Client: The target is a STAS domain-containing protein from Alphaproteobacteria: MGMKSDMAATVSLPPVLDITAAAPLAADLMAARGKDVSVDGSKVEKIGAQCIQVLLSAVATWVNDGMEFELARPSPVLVERLGIAGLEPANFSARNA

The starting minibinder is: SREALEALAEKIGVNPEEIMKYLGFGAHVPPNPEEIFETNERLREEVKKKFGLTDEEYDELALFVIRIVREEAQ

A model of the two together, with the target as the first chain:
Amino acid sequence: MGMKSDMAATVSLPPVLDITAAAPLAADLMAARGKDVSVDGSKVEKIGAQCIQVLLSAVATWVNDGMEFELARPSPVLVERLGIAGLEPANFSARNA
Amino acid sequence: SREALEALAEKIGVNPEEIMKYLGFGAHVPPNPEEIFETNERLREEVKKKFGLTDEEYDELALFVIRIVREEAQ
């Protein structure tokens, strides 16, 4: 457990993650770069392909950085939409072992 | 999963090989989230106009294409 990683960030996903949300989501995630991040998916009611791709790219960024990434409390709708794309919440995890 | 894409494309009235060509290009996931947005915003509007798609129809097709590209890249 790294002492500096105690400065974790939280990013809360809004209820509607359509194309208009993709740029703000990317910006919020990039603002948290360099810290462990927990992404709260509990409020999600709709998510489009662009926002899913933003999340996938963010996970890849955190993996490359060696930092922790977590998709926390994914809503049933979020899980369903991920499943269409052949994904599950575990695909959005980067753990520092 | 190509079967699911083909079924949806037929229901909407679009050629599945044609739509796959366009959406397959945008399904690659670079490590920079801002690059994904820049690439796919222009593509989304072009494809919606070309094929007469609603946002919902585009997203459904795009989700299946993401799955196909990921499966084929493994």

How does it sit?

Consultant: Every structure and binding effect here is computed, not measured. The binder's fourth helix lies against target Ala49, Arg81 and Ile84 through Leu87. Its third helix covers target Ile19, Ala22, Ala23 and Met30, while the preceding loop hydrogen-bonds through its backbone to target Ser57 and Thr61.

Client: What happens with P33Q, R44F and L63M?

Consultant: Binder Pro33 touches target Ala26, Met30, Ser57 and Ala58; Arg44 meets target Ile19 and Gln50; Leu63 rests on target Ala49, Ile84 and Ala85. Predicted binding is about level, so the start remains the current lead. Gln33 and Phe44 keep only some contacts, while Met63 trades target Ala85 for Ile52 and Arg81. Gains may offset losses.

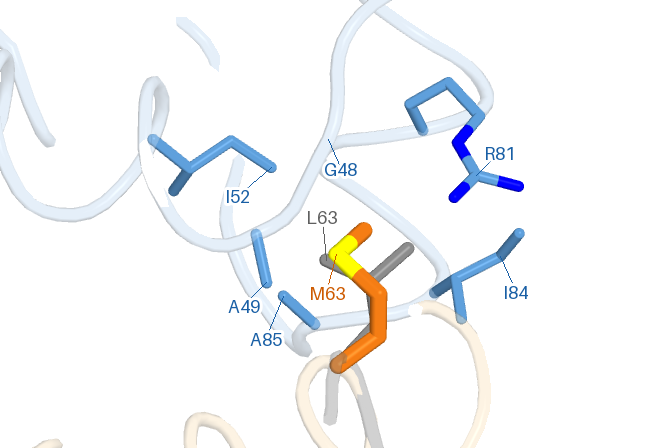
L63M near target Ala49, Ile52 and Ile84, with the old side chain gray, the new orange and the target blue. Here and below, any dashes link polar atoms that lie close in one sampled model; the text follows the consensus of the predictions, so the two can differ.

Client: And H28F, F64D and R70D?

Consultant: Binder His28 grazes target Gln53, Phe64 touches target Ile84, and Arg70 lies on target Leu87. Computed binding goes down sharply. The mutant has no reliable placement, so contacts cannot explain it, though carboxylates may suit those nonpolar partners poorly.

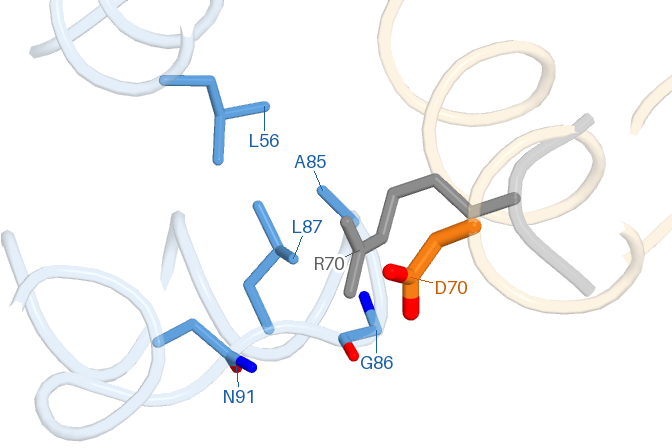
R70D near target Leu56, Leu87 and Asn91.

Client: What about G26S?

Consultant: Binder Gly26 hydrogen-bonds through its backbone to target Gln53. Predicted binding is essentially unchanged, and the current lead stays. Serine keeps that bond, and its side chain apparently adds little.

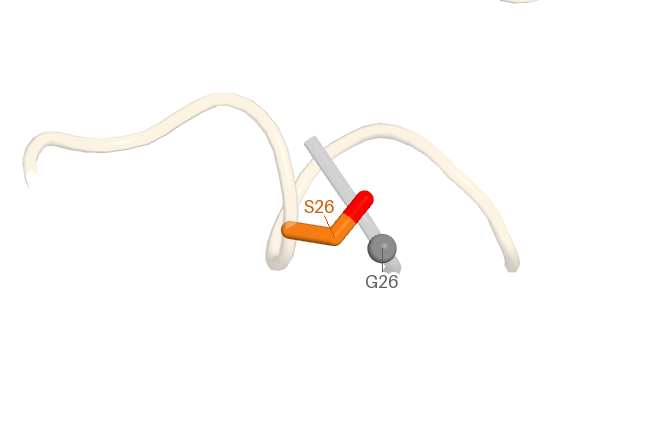
G26S, with no target residue close enough to draw.

Client: How do E60R, R67W and R70P fare?

Consultant: Binder Glu60 forms a salt bridge with target Arg81, while Arg67 and Arg70 cover target Ala85 through Leu87. Predicted binding is far weaker, and no trustworthy complex emerges. Charge repulsion, tryptophan's bulk or proline's disruption of the helix could each contribute.

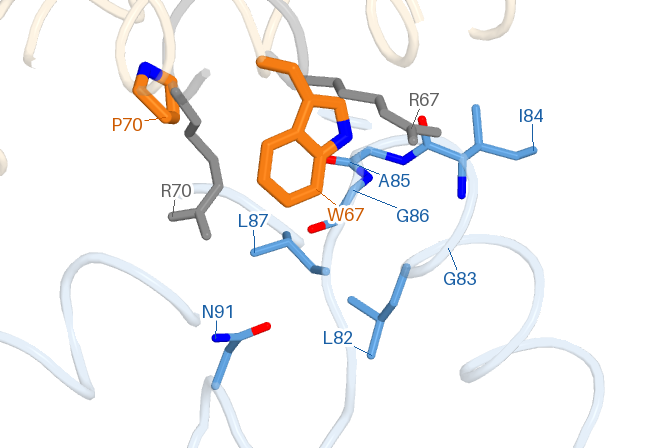
R67W and R70P laid onto the earlier design's pose, near target Ala85, Gly86 and Leu87.

Client: What do Y22E and N40S do?

Consultant: Binder Tyr22 has no lasting target contact, and Asn40 hydrogen-bonds to target Gln53. Computed binding goes up, and both substitutions enter the current lead. Ser40 sits against target Gln50 instead. A smaller polar residue may fit better there, but its effect cannot be separated from that of Y22E.

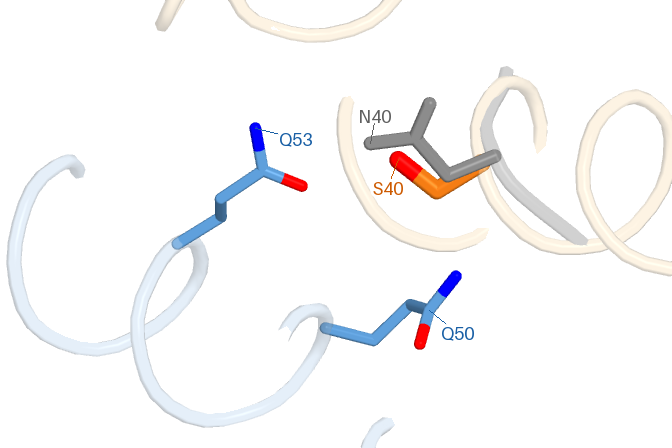
N40S with target Gln50 and Gln53.

Client: And I36A?

Consultant: Binder Ile36 leans on target Gln53 and Ser57. Predicted binding is stronger, so alanine is carried forward. Ala36 touches target Val54, Ser40 gains a hydrogen bond to target Gln50 as Arg44 loses its own, and Asn32 reaches target Met30. Less bulk probably lets this helix settle differently.

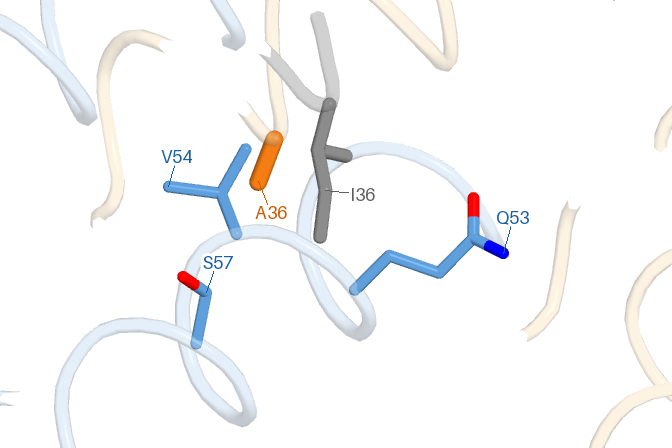
I36A beside target Gln53, Val54 and Ser57.

Client: What about F37L, L63F and I66V?

Consultant: Binder Phe37 covers target Ala22 and Ala23; Leu63 touches target Ala49 and Ile84; Ile66 meets target Ala49, Gln53 and Ala85. Computed binding goes down steeply. Leu37 keeps its partners and Phe63 touches more neighbors, but Val66 hardly reaches the target and Pro30 loses its bond to target Ser57. The ring may wedge the surfaces apart while valine leaves a gap.

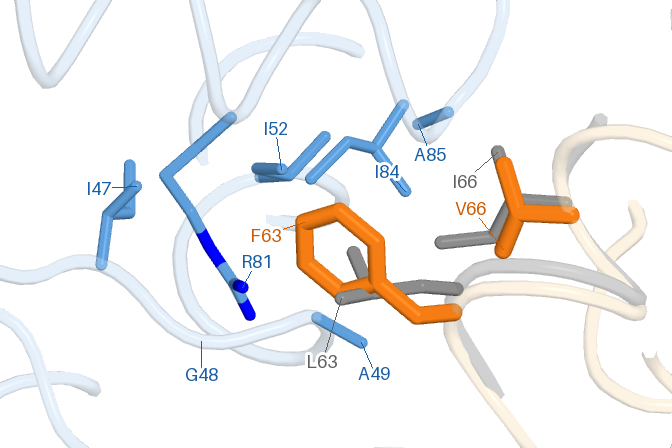
L63F and I66V near target Ala49, Ile52 and Ala85.

Client: How does R67P fare?

Consultant: Binder Arg67 hydrogen-bonds to the backbone of target Gly83 and lies along target Ala85 and Gly86. This mutant has weaker predicted binding. Proline keeps the packing but cannot donate that bond, and may also strain the helix.

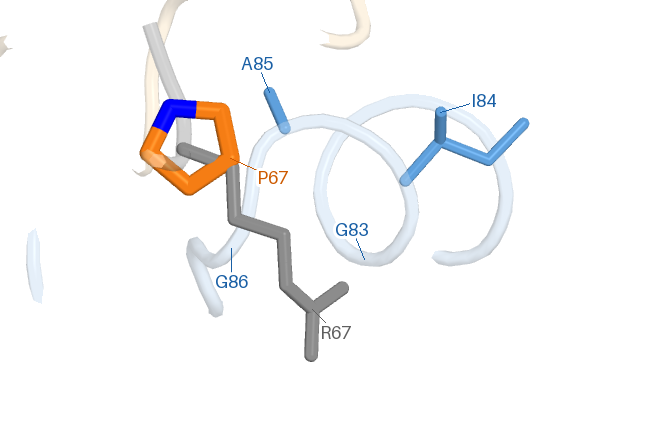
R67P beside target Gly83 through Gly86.

Client: And L63E?

Consultant: Binder Leu63 sits against target Ala49 and Ile84. Predicted binding is much weaker. Glu63 gains a salt bridge to target Arg81 but gives up the nonpolar packing. The charge pair probably cannot repay the cost of stripping water from a carboxylate here.

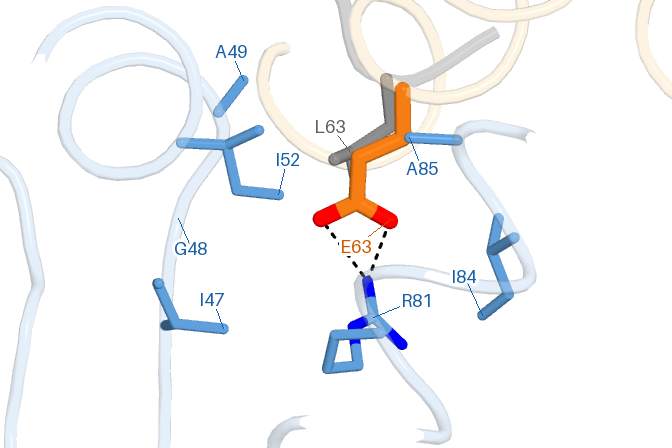
L63E among target Ala49, Arg81 and Ile84.

Client: What comes of F37I, R67K and R70E?

Consultant: Binder Phe37 covers target Ala22 and Ala23, Arg67 bonds to target Gly83, and Arg70 touches target Leu87. Computed binding goes down a long way. All three replacements keep their packing, but Lys67 loses the Gly83 bond while gaining a backbone link to target Ala85, and Asn32 releases target Ser57. Those losses may matter, though no substitution is isolated.

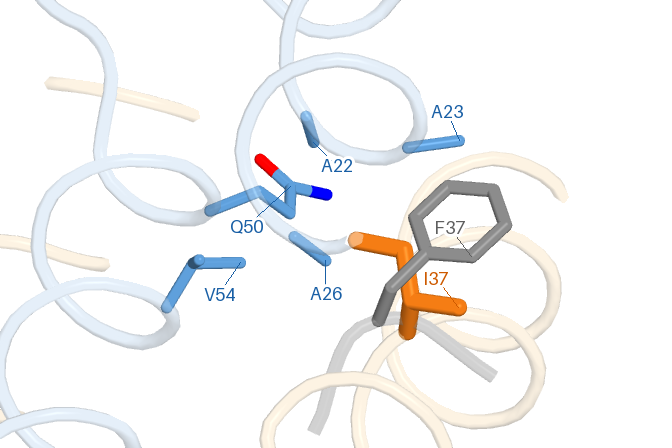
F37I near target Ala22, Ala23 and Val54.

Client: And N32E, F37W and L63K?

Consultant: Binder Asn32 touches target Met30 and Ser57, Phe37 meets target Ala22 and Ala23, and Leu63 meets target Ala49 and Ile84. The result is far weaker predicted binding, with no dependable pose. Charge at binder position 63 is again a suspect, although the other substitutions could contribute.

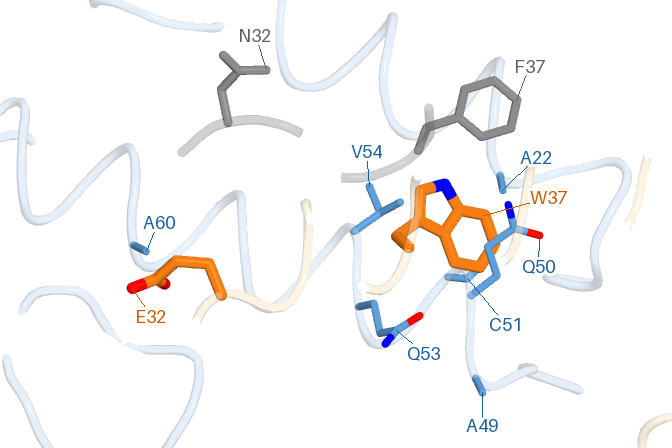
F37W and N32E laid onto the earlier design's pose, near target Ala22, Gln50 and Ala60.

Client: What about N15D, F37Y and F64L?

Consultant: Binder Asn15 makes no persistent contact, Phe37 covers target Ala22 and Ala23, and Phe64 now only brushes target Ile84. Computed binding goes up, making this mutant the current lead. Tyr37 keeps both alanines and adds target Gln50, while the other positions gain no contacts. A ring with a polar tip plausibly suits this mixed surface, but the credit belongs to the group.

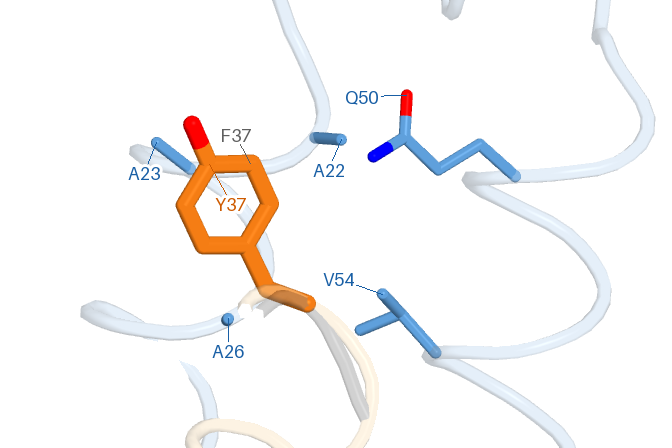
F37Y with target Ala22, Ala23 and Gln50.

Client: What does R67G do?

Consultant: Binder Arg67 now bonds to the backbones of target Gly83 and Ile84, besides lying on Ala85 and Gly86. Predicted binding comes out weaker. Glycine makes only a backbone bond to target Ala85. Arginine's side chain likely earns its place by reaching carbonyls at the end of that target helix.

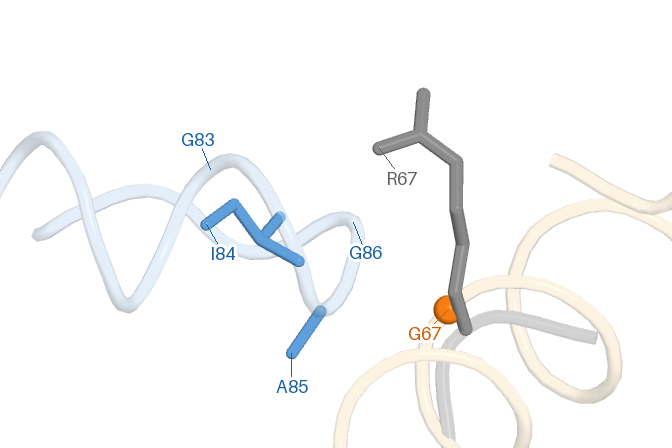
R67G beside target Gly83 through Gly86.

Client: And G26L, L43R and V65G?

Consultant: Binder Gly26 has its backbone bond to target Gln53, while Leu43 and Val65 have no regular target partners. Predicted binding is stronger, and all three join the current lead. Leu26 keeps the bond and adds packing against Gln53. Nearby, binder Pro31, Asn32 and Glu34 gain contacts with target Ala60, Thr61 and Ala26, respectively. That broader fit may help, though Arg43 and Gly65, still without steady contacts, could act indirectly.

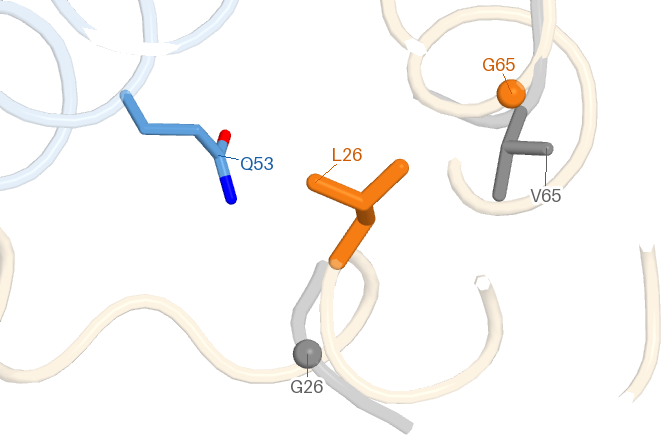
G26L and V65G, with target Gln53.

Client: How about L26I, L64F and R67E?

Consultant: Binder Leu26 holds target Gln53, Leu64 skims target Ile84, and Arg67 engages target Gly83 through Gly86. Computed binding goes down heavily. Phe64 now rests on Ile84, but Ile26 loses its backbone bond, and Glu67 lacks arginine's side-chain bonds. A carboxylate facing carbonyl oxygens is probably unfavorable.

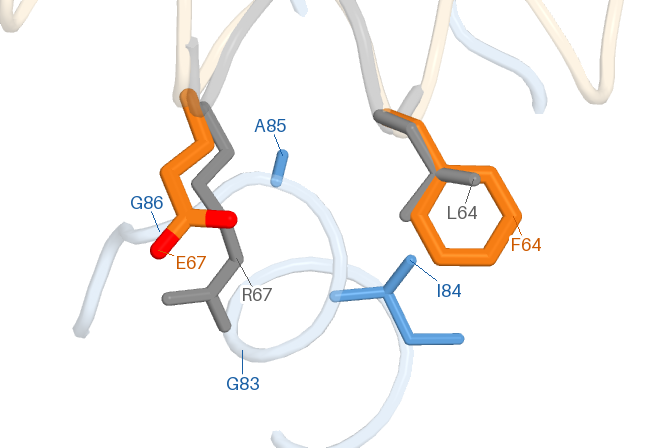
R67E and L64F near target Gly83 through Gly86.

Client: And D55I, R67N and R70L?

Consultant: Binder Asp55 just reaches target Ile19, Arg67 bonds to target Gly83 and Ile84, and Arg70 lies on target Leu87. Predicted binding is weaker. Ile55 settles on Ile19 and Leu70 keeps Leu87, but Asn67 misses Gly83 while retaining Ile84. Binder Leu26 also loses its bond to target Gln53. Asparagine may be too short, though its role is not isolated.

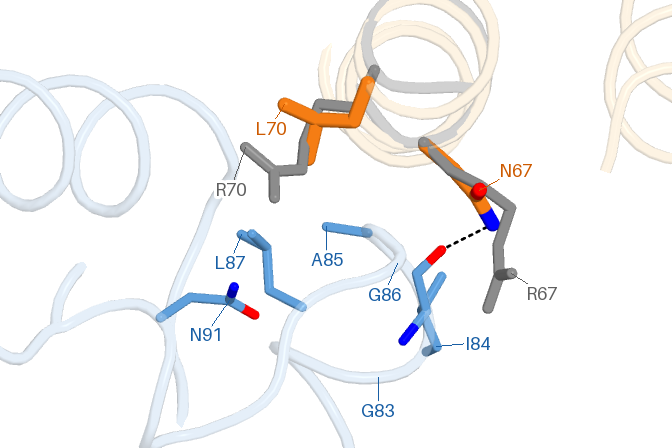
R67N and R70L near target Gly83, Ile84 and Leu87.

Client: Which design is best overall?

Consultant: The current lead, carrying N15D, Y22E, G26L, I36A, F37Y, N40S, L43R, F64L and V65G. Its predicted binding is far stronger than the start's, with a confidently modelled interface. Its sequence is: SREALEALAEKIGVDPEEIMKELGFLAHVPPNPEEAYETSERRREEVKKKFGLTDEEYDELALLGIRIVREEAQ

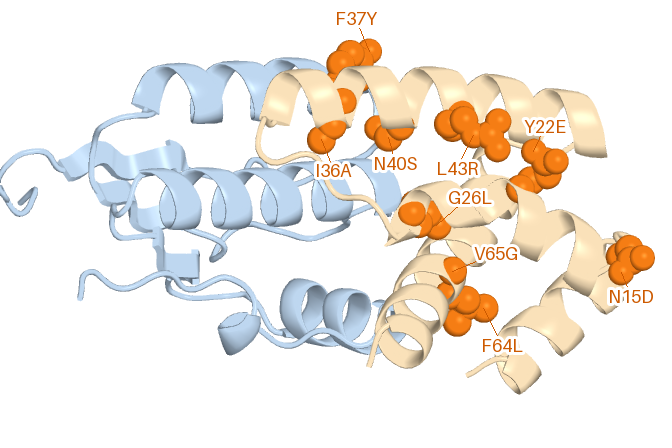
The final complex, with the target pale blue, the binder pale orange and side chains differing from the start as orange spheres.

Client: What does this target want from a binder?

Consultant: On the binder's fourth helix, the predictions favor a medium-sized nonpolar residue at 63 against target Ala49 and Ile84, and arginine at 67 to bond with the target backbone. Single substitutions support both. Binder Asp59 and Glu60 pair with target Arg81, and Ile66 and Arg70 add packing, though none is tested alone.

On the third helix, the predictions favor a small alanine at 36. Binder Ser40 and Tyr37 beside target Gln50, and second-helix Leu26 against target Gln53, are favored only as parts of groups. The binder's loop keeps its backbone bonds to target Ser57 and Thr61.

The predictions argue against glutamate at binder position 63 and against replacing Arg67. With less certainty, they also disfavor lysine or a bulky ring at 63, and acids or proline at 70.